Refining a small binder for a bacterial cupin protein

The target is a bacterial cupin type-2 domain-containing protein.

Target sequence: MDMDIKRNGSRPSQKGSQDWFTGTVRIDPLFQPQDPARAGAGQVTFEPGARTAWHTHPLGQTLIITAGLGWVQREGGPVEEVRPGDVVWFPPGLKHWHGASPTTAMTHIAVQESSGGKNVDWLEKVSDEQYRK

Starting binder sequence: DFSERIEEAYAEFSPEEKEALKRLVRARRPGVKSEEKLDELALIAFKNLVHNPKYEGSDSEKIRVGKEFVRGLEGSEEDPLEFYASFFRRLRAQ

The predicted pose of the binder on its target:
């Protein structure tokens, strides 16, 4: 087992599934869990207005904001604006969503751990009304 | 389209099978009271089952496994979370 360099271009971009995203979202895979390591990561780019559904992570999720202007919200809390350099932690089980602002795209790296092959539980989509509160 | 095929499969479930999915939703989220919200979350629960990364396979195989899960849950009196764990444990053993 040796050092591994995954060159850019070797990991095709994916569209975010309409099951889990509203608006246009691009997912650029970074790495998958490799036992005994549990972490996986992707870079996610949201066009203005695009966002995840509400969801939880069994072992939490870290977002590292790298470009643009993002919005995040936990259940029961206000929408919070996030900018490049900000780091967001969602603890295990916390219902939340994240995406771009209405006017400006956003890119973040998302890191989450898998437990028993599962790293996310998706819930309902964030309606336009909820998004613009 | 995978999403459309999932929704078509869900639409074919009996009321009893959809109620089984609501049992799973209630077990994971006991605070959900609204029947309308439970209807929405039942479809979402099925989508989560079909997208489950534990099972590698074609889109058709993933939908088939999800259908088998729902049928088994509908026929079971086990706690839904225990049924979930044992179902996927048995699937991996095959």
């Amino acid at each position: 087992m040796d050092m591994d360099i995954k060159r850019n271009g070797s990991r095709p971009s994916q569209k975010g599934s309409q099951d889990w995203f509203t608006g246009t979202v691009r997912i650029d895979p970074l790495f998958q869990p490799q036992d005994p390591a549990r972490a996986g990561a992707g870079q996610v780019t949201f066009e203005p207005g695009a966002r995840t559904a509400w969801h939880t992570h069994p072992l939490g999720q870290t977002l590292i904001i790298t470009a643009g202007l993002g919005w995040v919200q936990r259940e029961g809390g206000p929408v919070e604006e996030v900018r490049p350099g900000d780091v967001v932690w969602f603890p295990p089980g916390l219902k939340h969503w994240h995406g771009a602002s209405p006017t400006t795209a956003m890119t973040h790296i998302a890191v989450q751990e898998s437990s028993g092959g599962k790293n996310v539980d998706w819930l309902e989509k964030v309606s336009d009304e909820q998004y613009r509160k | 389209d995978f999403s459309e095929r999932i929704e078509e499969a869900y639409a074919e479930f009996s009321p009893e099978e959809k109620e089984a999915l609501k049992r799973l939703v209630r077990a994971r989220r006991p605070g959900v009271k609204s029947e309308e919200k439970l209807d929405e979350l039942a479809l979402i629960a099925f989508k989560n089952l079909v997208h489950n990364p534990k099972y590698e396979g074609s889109d058709s195989e993933k939908i088939r496994v999800g259908k088998e899960f729902v049928r088994g849950l509908e026929g079971s009196e086990e706690d839904p979370l225990e049924f979930y764990a044992s179902f996927f444990r048995r699937l991996r053993a095959q």

All structures and binding outcomes here are computed predictions, not measurements.

The first design is R29Y + N48W + K54I. In the starting binder, loop residue R29 lies against the target's L123, near the like-charged K95. N48, on helix 3, hydrogen-bonds to the backbone of target W122, and loop residue K54 contacts target G116 and G117. After these replacements, the binder is predicted to show a large loss in affinity. Y29 meets target D121 and L123, W48 keeps the backbone bond and touches target W20, and I54 loses steady contact. The cost cannot be assigned to any one replacement, and the starting binder remains the running best.

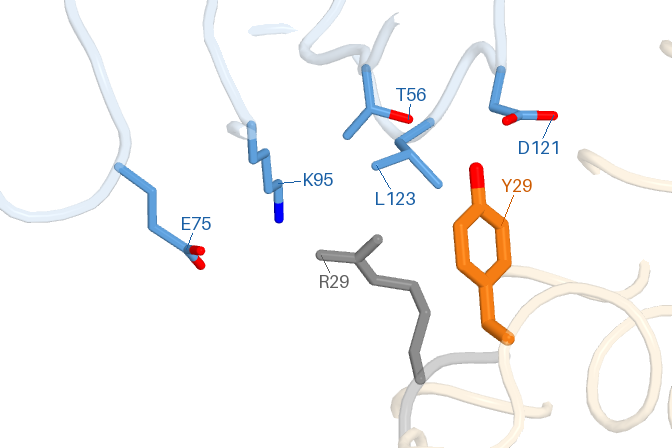
R29Y, with the old side chain in gray, the new one in orange, and target residues including K95, D121 and L123 in blue. Only one of the repeated predictions is pictured each time, with dashes for its possible hydrogen bonds; the text goes by what most predictions agree on, which may be fewer bonds.

Next comes E7R + K47A + H51F. E7, on helix 1, sits near the target's acidic D19. On helix 3, K47 forms a salt bridge with that aspartate and H51 hydrogen-bonds to it, while both lean on target W20. Introducing these replacements sharply lowers the predicted affinity. The binder can no longer be placed reliably on the target. Removing the salt bridge and hydrogen bond together is a plausible cause.

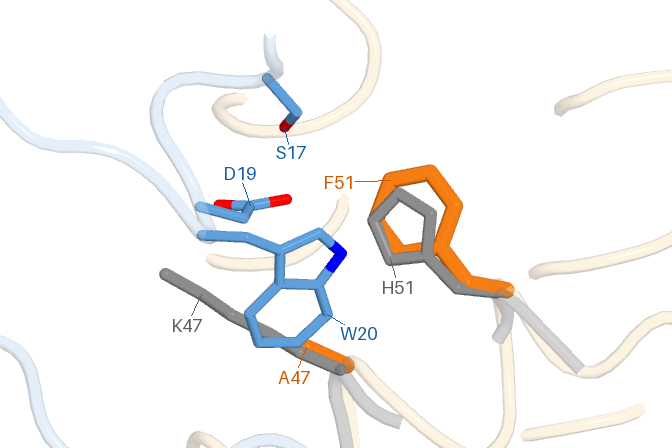
H51F and K47A, overlaid on the earlier pose beside target S17, D19 and W20.

R29M + K47L + P53Y changes the arginine beside target L123, the lysine paired with target D19, and a loop proline that grazes target G117. This variant is expected to leave the binder far less able to bind. No dependable bound arrangement emerges. Leucine offers a hydrocarbon surface but no charge, so the missing salt bridge is again a suspect, though the other replacements may contribute.

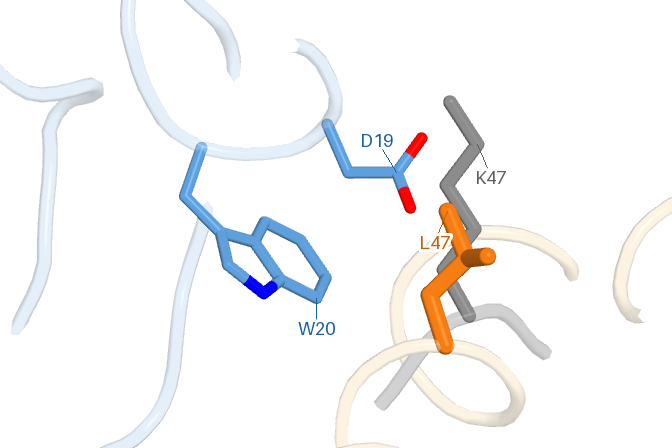
K47L with target D19 and W20.

R28Y replaces a helix 2 arginine that sits near another positive charge, the target's K118. After R28Y, the binder shows a computed loss in affinity relative to the running best. The tyrosine hydrogen-bonds to target K118 and rests against target D121. These contacts look favorable and do not explain the loss.

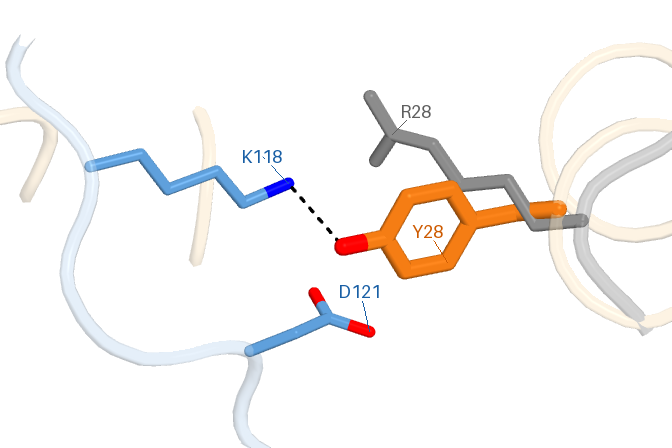
R28Y with target K118 and D121.

K54H alters the loop lysine that lies along target G116 and G117 and bonds to the backbone of G116. Introducing it keeps the predicted affinity about the same. The histidine hydrogen-bonds to both glycine backbones, and binder R28 gains a salt bridge with target D121. Either polar side chain seems able to serve this exposed backbone, and K54 stays.

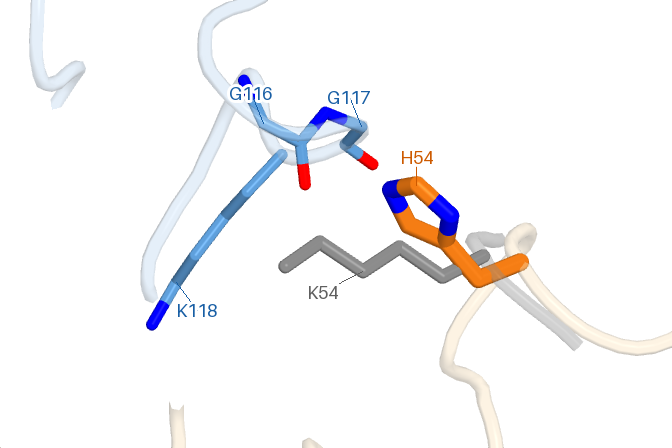
K54H with target G116, G117 and K118.

K47I changes only the lysine that pairs with target D19 and touches target W20. The variant is predicted to be much less able to bind, and its position on the target becomes uncertain. This isolates the importance of position 47. Isoleucine, like alanine and leucine before it, lacks the charge and reach that probably suit lysine to an aspartate beside an aromatic ring.

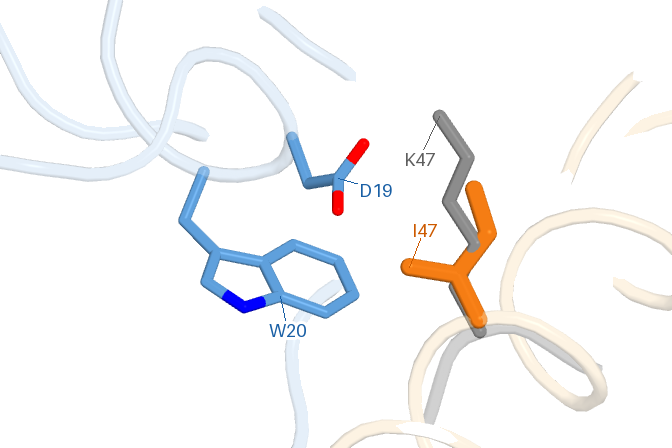
K47I with target D19 and W20.

L41Y replaces a helix 3 leucine that only brushes L123 and E124 on a target strand. After L41Y, the binder shows a predicted gain in affinity over the running best. The tyrosine settles against both residues and hydrogen-bonds to target K95 and E124. Its ring probably fills space that leucine leaves open, while its hydroxyl suits the charged groups beyond. This design becomes the running best.

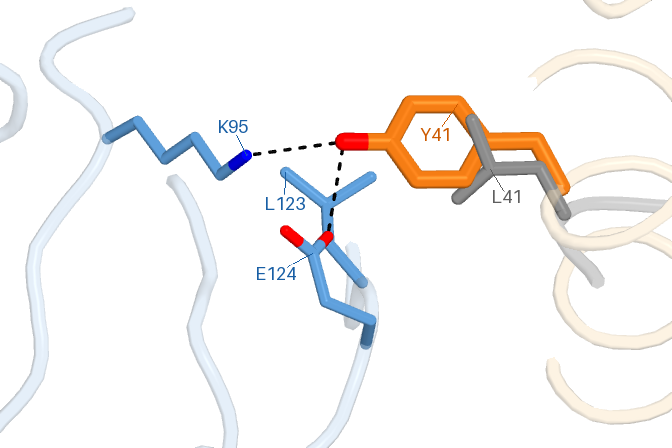
L41Y with target K95, L123 and E124.

S3K + K54H + Y84D builds on it. S3, on helix 1, touches target Q18 and hydrogen-bonds to target D19. K54 lies against target G117, and Y84, on helix 5, skims target K118. Introducing the set lowers the modelled affinity. D84 forms a salt bridge with target K118 and H54 bonds to the backbone of target G117, but K3 touches target D19 without a hydrogen bond, and binder D1 loses its bond to target Q18. Since K54H alone is neutral earlier, the other replacements are likelier causes. None is kept.

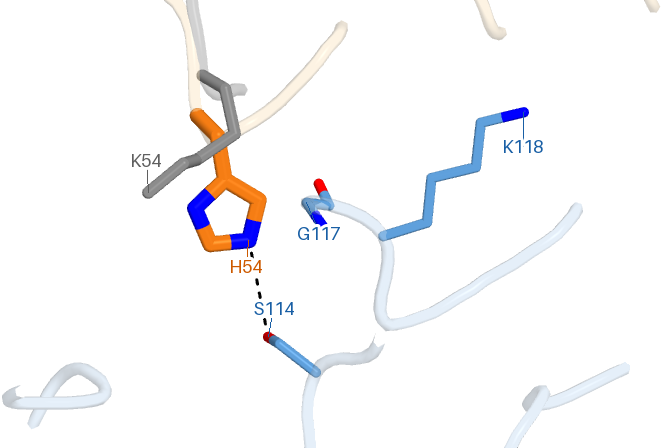
K54H with target S114, G117 and K118.

S86D adds a negative charge on helix 5, where the serine has no lasting contact with the target. The variant is expected to be about as able to bind as the running best. The aspartate also finds no partner, which probably explains the indifference, and it is not carried forward.

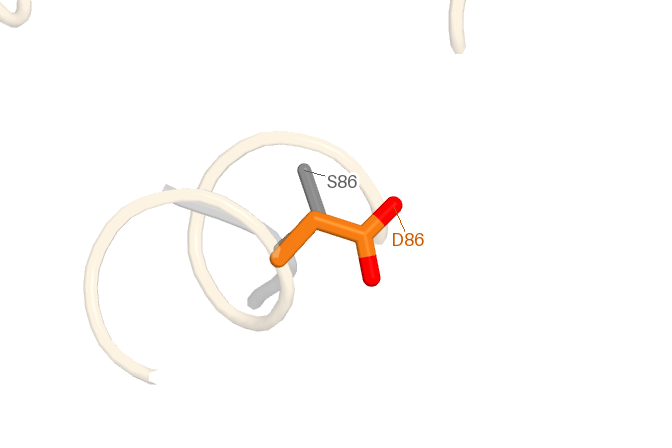
S86D, with no target residue close enough to draw.

K37E + Y41L + K62R reverses the charge of a helix 3 lysine paired with target E124, removes the tyrosine bonded to target K95 and E124, and changes a helix 4 lysine with no steady target contact. After these replacements, predicted affinity falls below that of the running best. E37 loses the salt bridge, L41 scarcely reaches the strand, and R62 has no target partner. A weaker hold around target E124 is the likely reason, consistent with the earlier comparison of leucine and tyrosine.

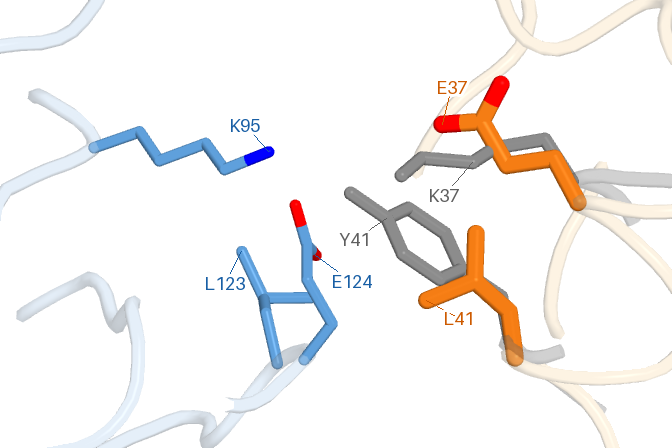
Y41L and K37E with target K95, L123 and E124.

R28E reverses the charge of the arginine near target K118. Introducing it leaves the computed affinity essentially unchanged. The glutamate forms a salt bridge with that lysine but also approaches the target's acidic D121. It apparently trades one repulsion for another, and R28 is retained.

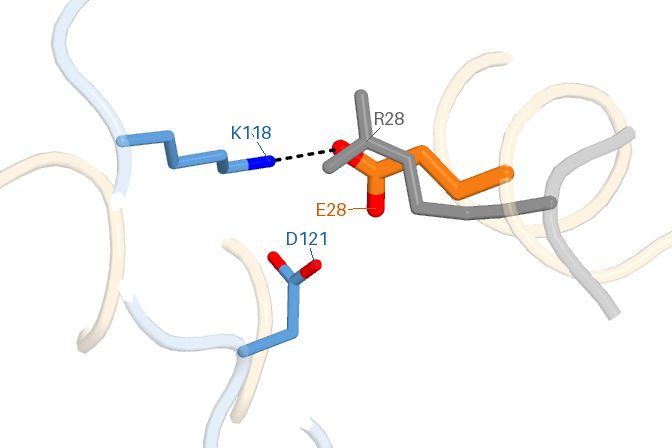
R28E with target K118 and D121.

N48I replaces the asparagine that nestles against target W20 and W122 and hydrogen-bonds to the W122 backbone. The variant is predicted to leave the binder far less able to bind. No convincing complex forms. Although the neighboring rings might seem to invite a hydrophobic residue, isoleucine's side chain cannot supply the backbone bond, and its branching may fit poorly.

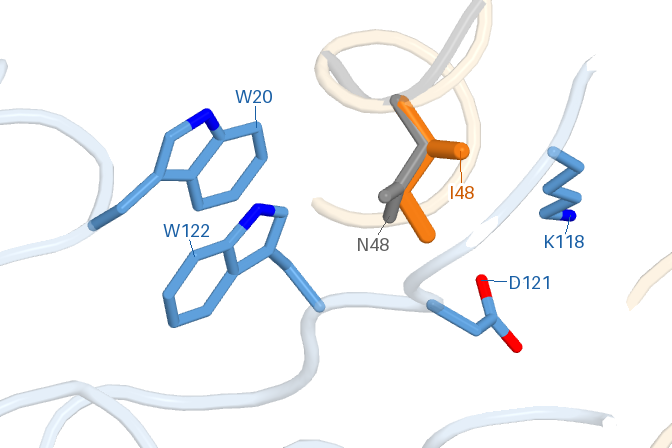
N48I, overlaid on the earlier pose beside target W20, K118, D121 and W122.

N48L puts a differently shaped side chain at the same site beside the target's tryptophans. After N48L, the binder shows a large predicted loss in affinity, again with no reliable placement. The same result from both isomers suggests that the missing polar amide matters more than where the chain branches.

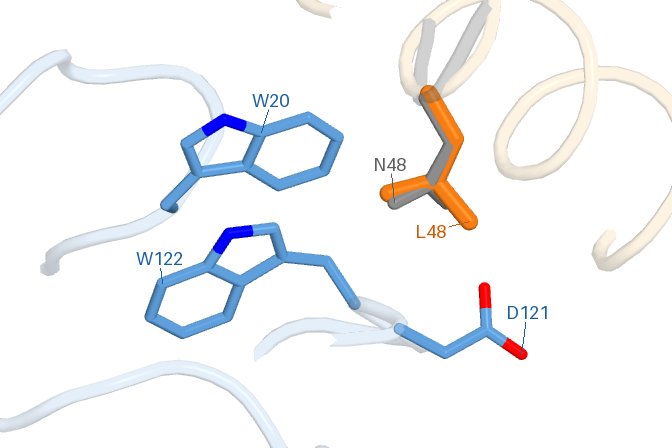
N48L, overlaid on the earlier pose beside target W20, D121 and W122.

S3D + K37W + E40F changes the serine bonded to target D19, the lysine paired with target E124, and a helix 3 glutamate at the fringe of that same residue. Introducing these replacements greatly lowers the expected affinity. The binding geometry is too uncertain to read contacts from. An acid near target D19 and the loss of the salt bridge could both contribute.

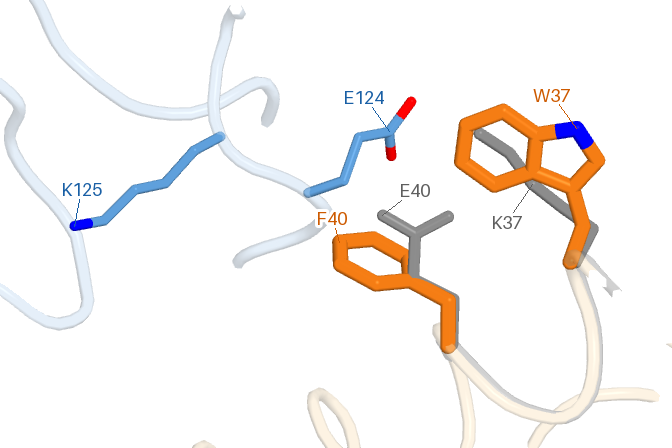
K37W and E40F, overlaid on the earlier pose beside target E124 and K125.

In L24E + R29H + F88M, only R29 starts with a steady contact, against target L123. L24 lies on helix 2 and F88 on helix 5. This variant is predicted to leave the binder better able to bind. H29 keeps the leucine contact and adds a hydrogen bond to target D121, while binder Y84 now rests on target K118. E24 and M88 make no consistent contact. The histidine offers the most direct explanation, but its effect is not isolated. All three replacements join Y41 in the running best.

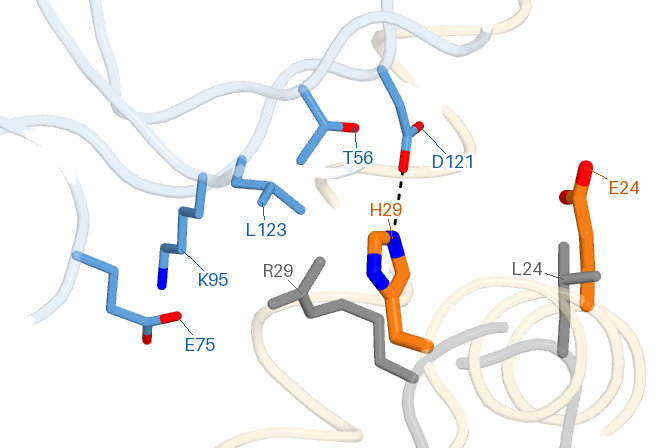
R29H and L24E with target residues including K95, D121 and L123.

H51N shortens the residue that hydrogen-bonds to target D19 and presses against both it and target W20. After H51N, the binder shows a modelled loss in affinity relative to the running best. The asparagine still touches the tryptophan but no longer engages the aspartate. Polarity alone seems insufficient here without histidine's reach.

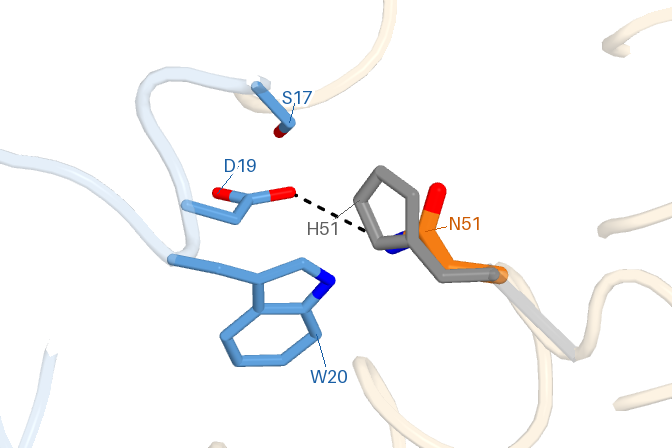
H51N with target S17, D19 and W20.

E40W places a large ring where glutamate makes only glancing contact with target E124. Introducing it keeps the predicted affinity level. The tryptophan lies against E124, but binder K37 loses its salt bridge there and sits near the target's positive K95. Helix 5 also gains contact with target G116 and G117. Gains and losses may cancel, and E40 stays.

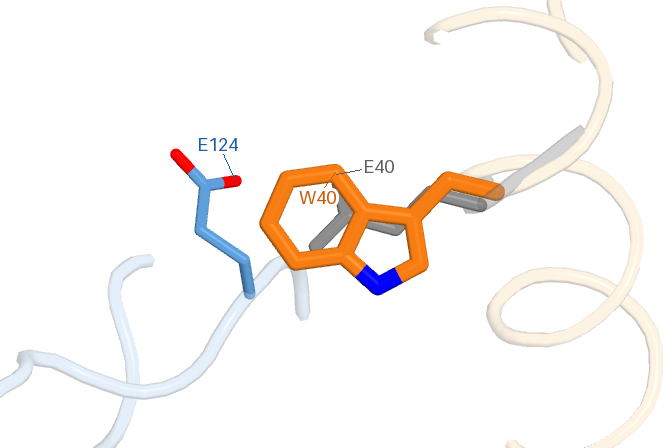
E40W with target E124.

K62R now appears alone, at the helix 4 position with no steady target partner. The variant is expected to bind better than the running best. The arginine itself stays out of contact, but binder A85 and M88 now meet target G116 and G117, respectively, while S3 loses its contact with target Q18. The effect may be indirect, although the same helix 5 contacts arise with E40W without a net gain, so they do not fully explain it. R62 is carried forward.

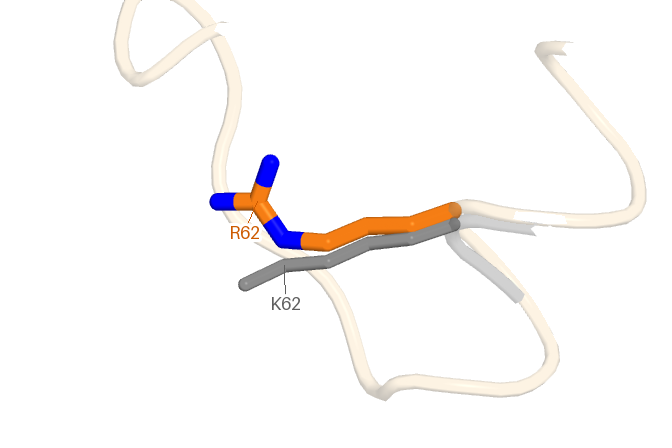
K62R, with no target residue near enough to show.

N52D changes a loop asparagine that hydrogen-bonds to the backbone of target G117. After N52D, the binder shows a predicted loss in affinity. The aspartate merely grazes the glycine. Elsewhere, binder H29 loses its contacts with target D121 and L123, and R28 no longer rests on target K118. Aspartate lacks asparagine's side-chain hydrogen-bond donor, which may release the loop and shift the binder. N52 is retained.

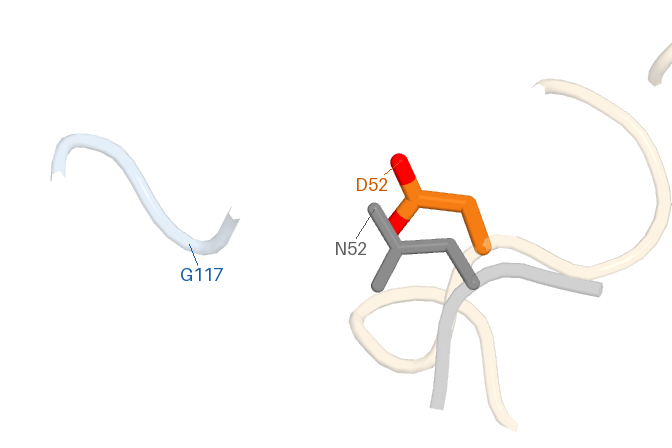
N52D with target G117.

The best design overall carries L24E + R29H + L41Y + K62R + F88M. It is predicted to bind far better than the starting binder, with a confidently modelled interface.

Final binder sequence: DFSERIEEAYAEFSPEEKEALKREVRARHPGVKSEEKLDEYALIAFKNLVHNPKYEGSDSERIRVGKEFVRGLEGSEEDPLEFYASFMRRLRAQ

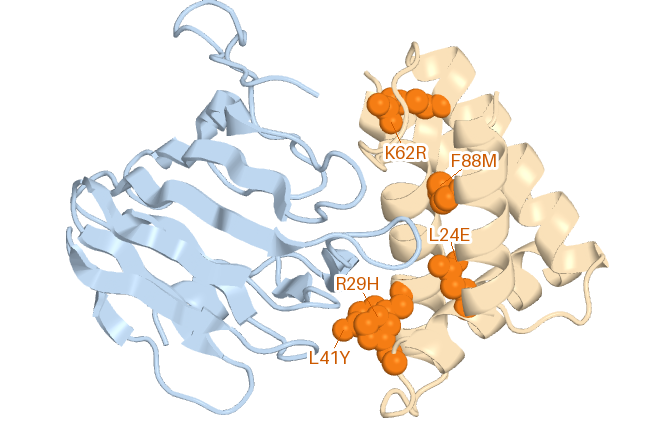
The final complex, with the target in pale blue, the binder in pale orange, and side chains that differ from the start as orange spheres.

The predictions favor a binder whose helix 3 carries the interface by combining close fit with polar bonds. Facing target D19 and W20, they favor a long, positive lysine at binder position 47 and a histidine at 51. At 48 they favor a compact amide that bonds to the backbone of target W122. Along target L123 and E124, the binder's I44 supplies a hydrophobic surface, K37 a salt bridge, and Y41 a ring with a hydroxyl that also reaches target K95.

Around this core, the predictions favor a neutral asparagine at binder position 52 for the backbone of target G117, and arginine at 62 for reasons that remain unclear. Histidine at 29, bonded to target D121, is supported only in company with E24 and M88. The clearest things to avoid are aliphatic replacements at 47 or 48, followed by asparagine at 51, aspartate at 52 and tyrosine at 28. A new contact brings no predicted benefit when it comes with a fresh repulsion or a lost salt bridge, as with glutamate at 28 or tryptophan at 40.